# Fitting an antibody to a VRR-NUC domain protein

How do you grip a surface where charged side chains sit right beside hydrophobic ones? Covering a hydrophobic patch usually pays, but covering a charge strips away its water, and the binder has to offer something in return. That is the problem posed by our target, a VRR-NUC domain protein.

Here is the target: MKESYIVKAILKHLKRVPGCFCWKEHGGMYGTAGIPDIIACIGGRFFAFEVKTERGRATKLQEATLRKILAAGGMASVVRSVADVQAVIEDALHRDKDCKGTIHKKEEIPDELDERI

And here is the starting antibody Fv: VH: EVQLQESGPSLVKPSQTLSLTCSVTGDSIARHGWSWIRKFPGNKLEYMGYISINGLTNYHPSLKSRISITRDTSKNQHYLQLSSVTTEDTATYYCANGDFSYWGEGTLVTVSA VL: DIVLTQSPATLSVTPGDSVSLSCRASQSVVLNLHWYQQKSHESPRLLIKYASKSVSGIPSRFSGSGSGTDFTLSINSVETEDFGMYFCQQNHETPYTFGGGTKLEIK

Here is the predicted structure of the unmutated complex.
Amino acid sequence: MKESYIVKAILKHLKRVPGCFCWKEHGGMYGTAGIPDIIACIGGRFFAFEVKTERGRATKLQEATLRKILAAGGMASVVRSVADVQAVIEDALHRDKDCKGTIHKKEEIPDELDERI
Amino acid sequence: EVQLQESGPSLVKPSQTLSLTCSVTGDSIARHGWSWIRKFPGNKLEYMGYISINGLTNYHPSLKSRISITRDTSKNQHYLQLSSVTTEDTATYYCANGDFSYWGEGTLVTVSA
Amino acid sequence: DIVLTQSPATLSVTPGDSVSLSCRASQSVVLNLHWYQQKSHESPRLLIKYASKSVSGIPSRFSGSGSGTDFTLSINSVETEDFGMYFCQQNHETPYTFGGGTKLEIK
């Protein structure tokens, strides 16, 4: 199965997820290198999905970008199917419920954000 | 509080189908995704598969031909079926929610002639 | 599959000691690595999420560090209730996988 078919299926699925705004990233000459294939905002949370076929792996550049996203408090992972995407969404939003009772406390803005430059 | 309880046979013969039930109390199974995990002798944990809120399944590739995870929301239960078992399938079987924050007590299943 | 290798397999300590448990991934999981504790006859409990982030209700003596392939769980001043099994778990890509565990036991 081609990666492009997997990306299309994921985008179709994400459009039906409540509170989701998503798009396919197209790498440009001037864009951030290693940007994941799909970006989504779901319930105010940033999600990035690197789409790979069964044998595909993230490059070192893609990995570095995924790390920056995670360090900034977003969600980033490798996915190979719609089911993978749904599992990532459910896992991430469930873990966030443990934090919702604290409502954007200052302690959730780590000093690491100052180091992203 | 969400509680999970596995039930099913403790002894299964080789080539048979292992069937387990996870009964959930304290919340509706329709509101969450659910996983099955097994622990082999020697404490190795293996994620077996997942069923999402909307019924999408994700299975460990090594089990894909033999595994089925289903649910019955009216009974508030979800199920594991593993076909064509061998002695290598002897393990303690756990059900859990999708992010593994709630686990059942586990049930030991022995596969032997 | 991403293999998580935990070491040591068993760690014998006296209460009050500080310890470090290792988890190594066969390929990068970036920061998508989580730590669980399982005491005898109990369900696993999440201790640390996303390599180093605290979890509500978990004592501050538990901390995590690392990224990519090498991760550490640290327990400062082990208490008697801390004895049990510790597992790392990755959710970077499916299938999700667990480490083989480290048993923390009284010396």

Numbering is sequential along each chain. Binder residues carry VH or VL, and the rest belong to the target. Each trial mutates the parent, our best design so far. The structures and binding effects are all computed estimates, which experiments would have to confirm.

## The VH loops at the rim

We begin with VH R31N+N54Y, which is likely an improvement in predicted binding. VH N54 only grazes H13 and Q86, whereas tyrosine rests against both. VH position 31 goes from no lasting contact to brushing H94. The ring's broader surface is a plausible explanation, though this trial cannot separate the mutations. We carry both forward.

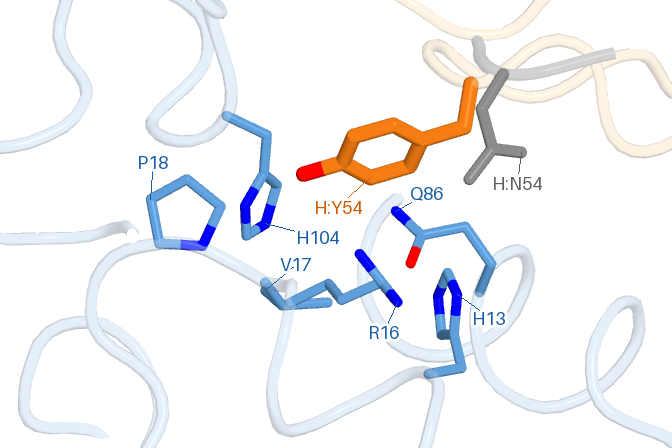
VH N54Y, with the old side chain gray, the new one orange, and target residues including H13 and Q86 blue. Each close-up shows one of several predicted models, with close polar atoms joined by dashes; the description keeps to bonds found in a majority of the models.

## Around the target's E90, D91 and R95

With VL N91D, the binder is predicted to bind far less tightly. The parent's asparagine hydrogen-bonds to the target's D91, and the variant has no reliable modelled placement. Presumably, facing one carboxylate with another trades that bond for repulsion. We keep the asparagine.

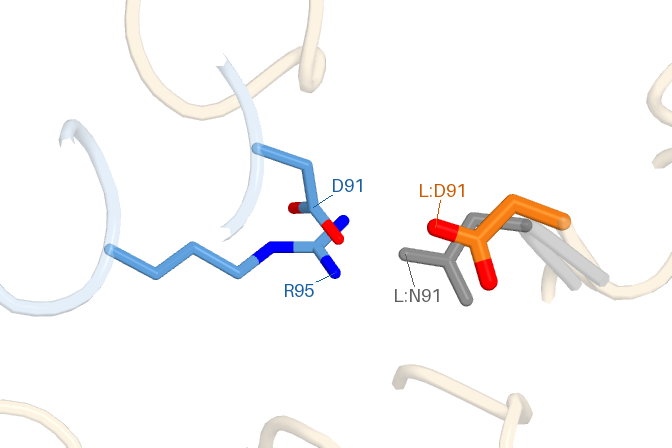
VL N91D beside target D91 and R95.

The VL Y50F variant's computed affinity seems about the same as the parent's. Either ring lies against L70, M75 and R95, suggesting that the hydroxyl adds little here. The parent stays.

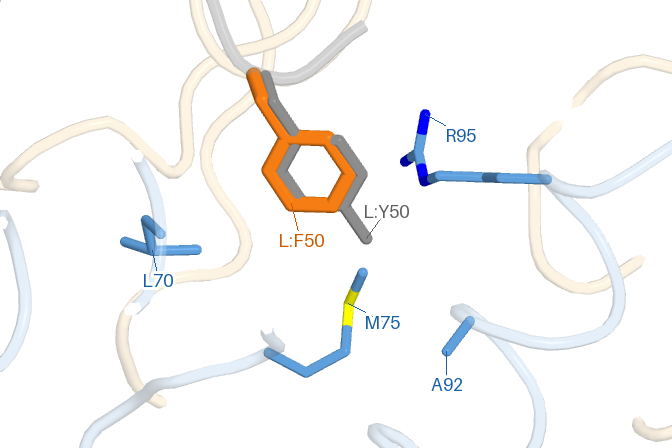
VL Y50F with target L70, M75 and R95.

Make the mutation VH Y50V, and the binder is now expected to bind much less readily. This tyrosine sits against A87 and E90 and hydrogen-bonds to E90. With valine, no dependable binding arrangement emerges, probably because it has neither the reach nor the hydroxyl. We keep the tyrosine.

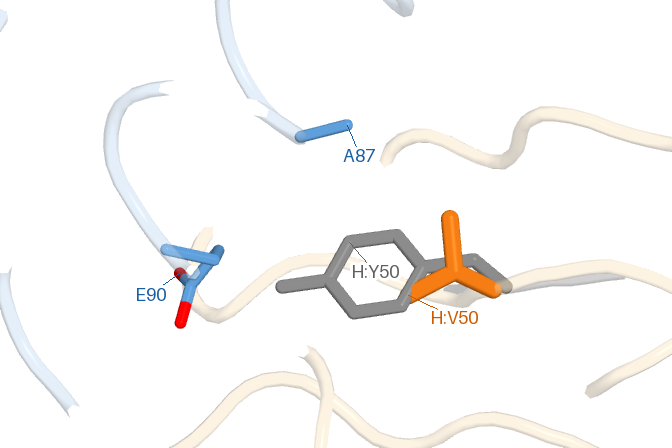
VH Y50V with target A87 and E90.

## CDR-H2 and CDR-H3

VH G55L is likely a gain in predicted affinity. Neither glycine nor leucine holds a steady contact in this comparison, so direct contacts don't explain it. Elsewhere, VH D99 gains contacts with D91 and R95, while VH I53 loses H104 and VL S67 loses R67. The leucine joins the parent.

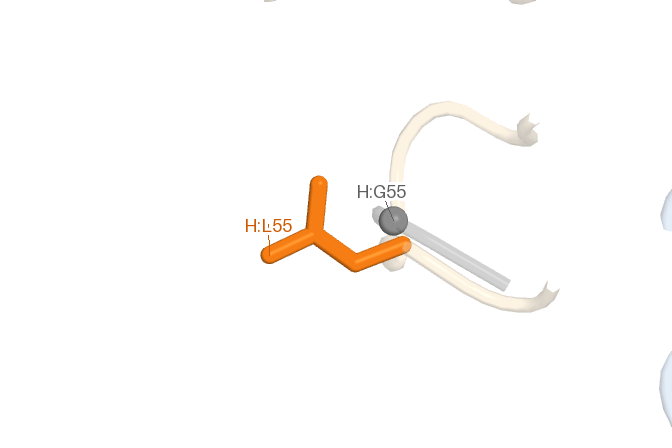
VH G55L, with no target residue near enough to draw.

With VH T57L+D99P, the modelled binder appears to hold the target more tightly. VH D99 touches D91, H94 and R95 and hydrogen-bonds to R95, but it puts a negative charge beside D91. Proline retains only the D91 contact, and VH S101 picks up a hydrogen bond to H94. VH position 57 just skims A83 either way. Relief of repulsion is a reasonable inference, although neither mutation is tested alone. Both go forward.

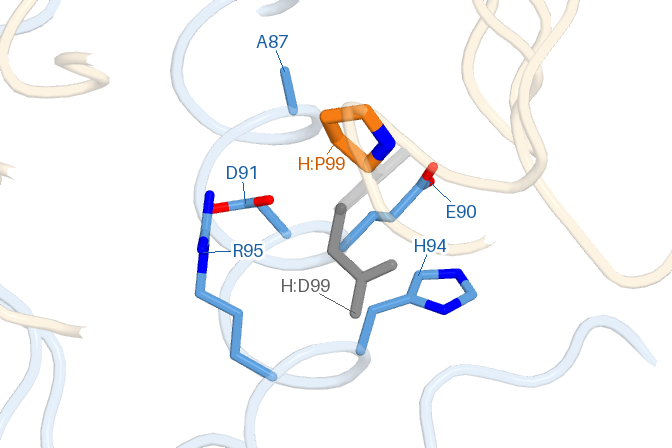
VH D99P with target D91, H94 and R95.

For VH Y54N+L55G, predicted affinity is much lower than the parent's. Both positions return to their starting residues. Asparagine keeps Q86 but gives up H13. In the current parent, VH L55 nestles against I109, D111 and L113, and glycine loses all of that. The result agrees with the earlier gains, and we retain the larger side chains.

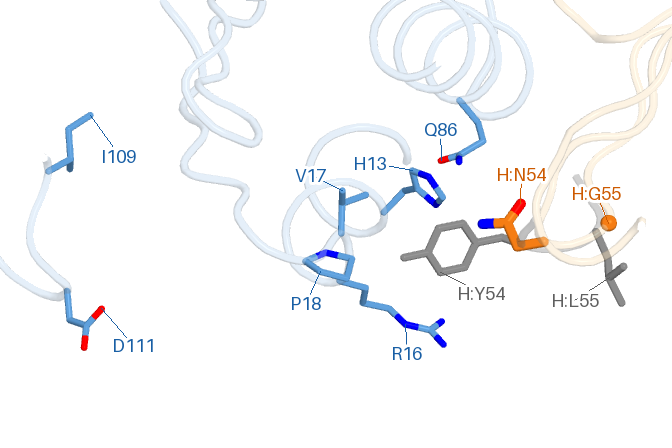
VH Y54N+L55G with target H13, Q86, I109 and D111.

## CDR-L1, CDR-L3 and the CDR-H2 tip

Introduce VL V30A+H92L, and the binder is predicted to bind far less readily. VL V30 touches E63, R67 and L70, while alanine reaches only R67. Leucine preserves the histidine's contacts with S77 and V78, including the backbone hydrogen bond to V78, but the binder shifts on the target. Lost packing may contribute, though either mutation could be responsible. We keep neither.

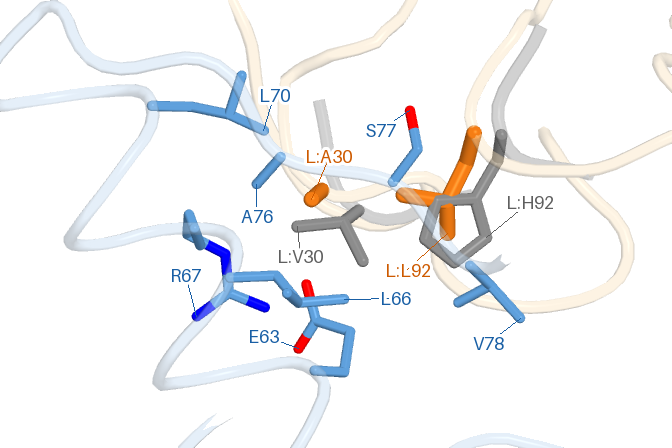
VL V30A+H92L with target E63, R67, L70, S77 and V78.

VH L57I + VL N91K is likely a setback for computed binding. VH position 57 still only grazes A83. Lysine turns the hydrogen bond with the target's D91 into a salt bridge, which sounds attractive. Yet the binder moves, and packing is lost between VH Y50 and E90 and between VL H34 and R95. Perhaps lysine is too long for a space that suits a small neutral amide, though the isoleucine may share the blame. The parent stands.

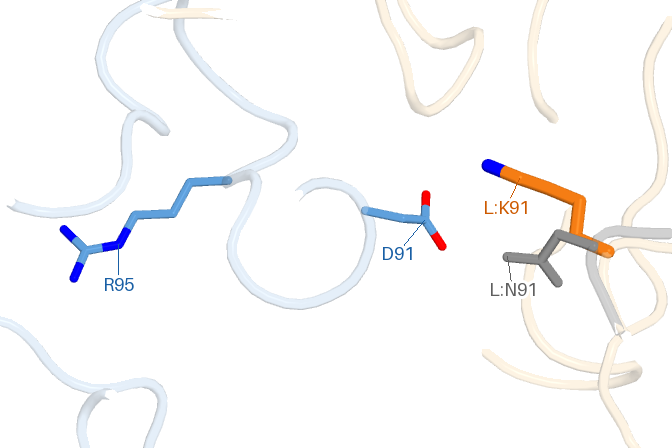
VL N91K beside target D91 and R95.

With VH Y54E + VL T94V, the binder is expected to bind much less tightly. Glutamate keeps Q86 but loses H13, just as asparagine does there. Valine matches threonine's shape and still touches D84, but has no hydroxyl to bond with it. Both losses could matter, and we drop the pair.

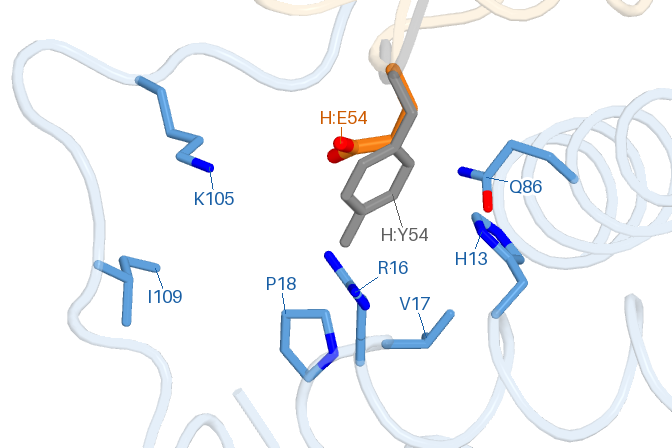
VH Y54E with target H13, R16 and Q86.

The VL N32V+H92V variant's modelled affinity seems far below the parent's. VL N32 hydrogen-bonds to the backbone of A76; valine cannot, although it still meets L70. At VL position 92, the backbone bond to V78 survives and another forms to S77, but packing against both disappears. Backbone pairing alone may be insufficient along this target strand. Neither mutation stays.

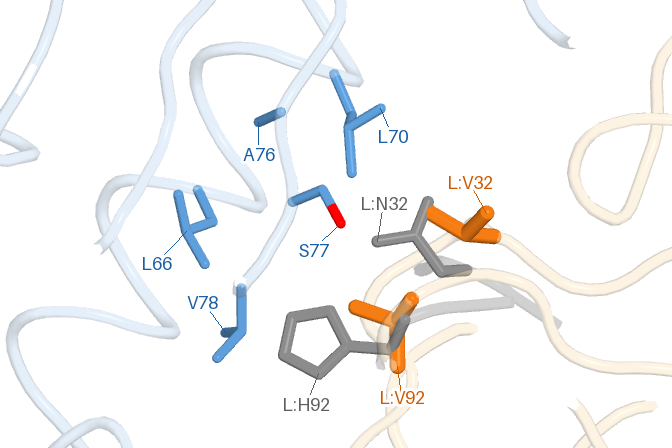
VL N32V+H92V with target L70, A76, S77 and V78.

## The helix from E90 to R95, and nearby R80

Put in VH G33R+I53R, and the binder is predicted to engage far less readily. In the parent, VH G33 brushes E90, while VH I53 leans on it and bonds to it through the backbone. The variant cannot be placed with confidence. Arginines might seem natural partners for a glutamate, but there may be no room for them. We discard both.

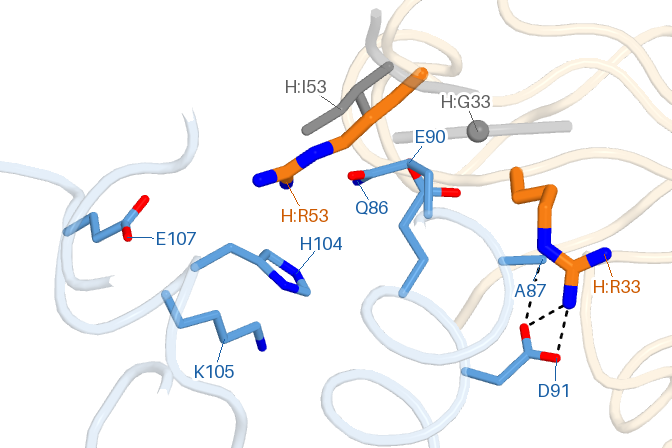
VH G33R+I53R with target Q86, E90, D91 and H104.

VL H34W is likely a step back in predicted binding. Tryptophan lies against R95, as histidine does. However, VL Y50 loses R95 and VH S101 loses its bond to H94, even as VH H32 and VH F100 gain contacts. The larger ring may disturb its neighbours, and we keep the histidine.

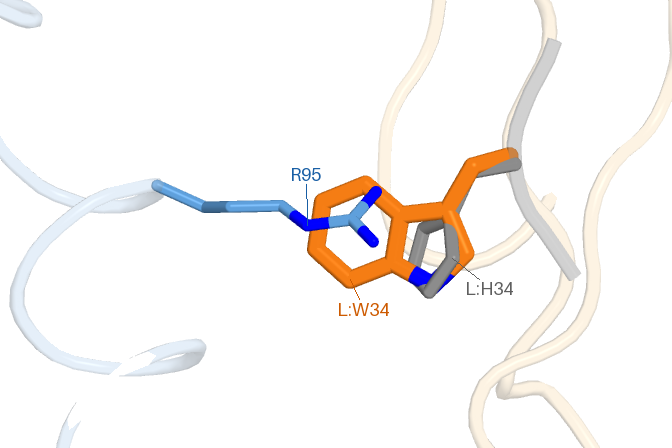
VL H34W beside target R95.

With VH N97T, the modelled binder appears to bind about as tightly. Both side chains merely skim H94. VH S101 loses its hold on H94, which suggests that this contact is dispensable. The parent is unchanged.

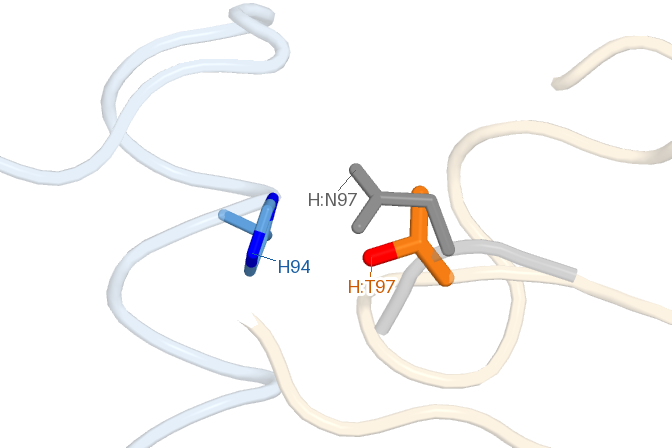
VH N97T beside target H94.

For VH G98Q + VL E93W, computed affinity is much lower than the parent's. Glutamine presses against D91, where glycine only brushes H94. Tryptophan spreads over R57, V78 and R80, but forfeits the glutamate's salt bridge to R80. That loss, or crowding in CDR-H3, may outweigh the added surface. We take neither.

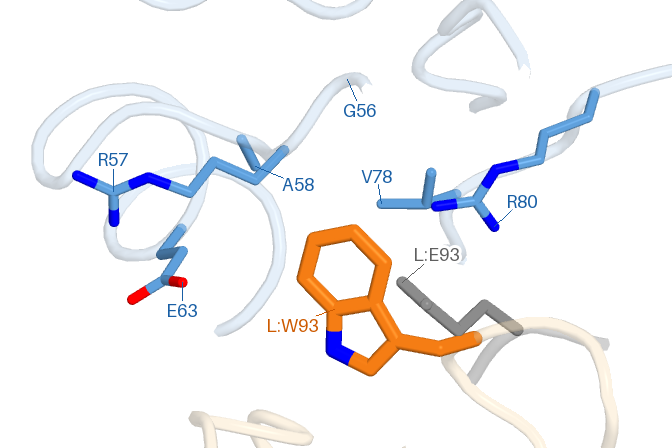
VL E93W with target R57, V78 and R80.

## The whole interface

The best design carries VH R31N+N54Y+G55L+T57L+D99P with VL unchanged, and it is predicted to bind far better than the start.

Here is its sequence: VH: EVQLQESGPSLVKPSQTLSLTCSVTGDSIANHGWSWIRKFPGNKLEYMGYISIYLLLNYHPSLKSRISITRDTSKNQHYLQLSSVTTEDTATYYCANGPFSYWGEGTLVTVSA VL: DIVLTQSPATLSVTPGDSVSLSCRASQSVVLNLHWYQQKSHESPRLLIKYASKSVSGIPSRFSGSGSGTDFTLSINSVETEDFGMYFCQQNHETPYTFGGGTKLEIK

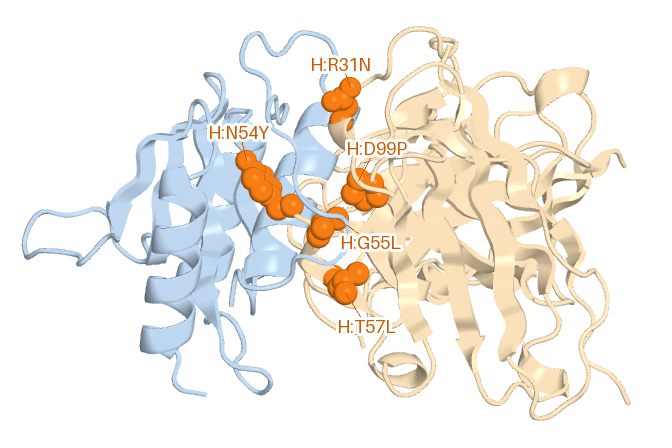
The final complex, with the target pale blue, the binder pale orange, and side chains that differ from the start as orange spheres.

So what does this target want? In CDR-H2, the predictions favor tyrosine at VH 54, against H13 and Q86, and leucine at VH 55, near I109 and L113. They favor a design with proline rather than aspartate at VH 99, beside D91.

They also favor neutral hydrogen-bond donors for the target's helical acids: VH Y50 for E90, VL N91 for D91 and, on evidence from a paired mutation, VL T94 for D84. Other paired trials support keeping VL V30 against L70, VL N32 and VL H92 along the strand, and VL E93 opposite R80. At VL 50, either tyrosine or phenylalanine serves.

The predictions argue against charge at VL 91, shrinking VH Y50, and extra bulk at VL 34 or, less certainly, VH 33, 53 and 98. On this surface, they favor a side chain that fits over one that merely brings an opposite charge or more area.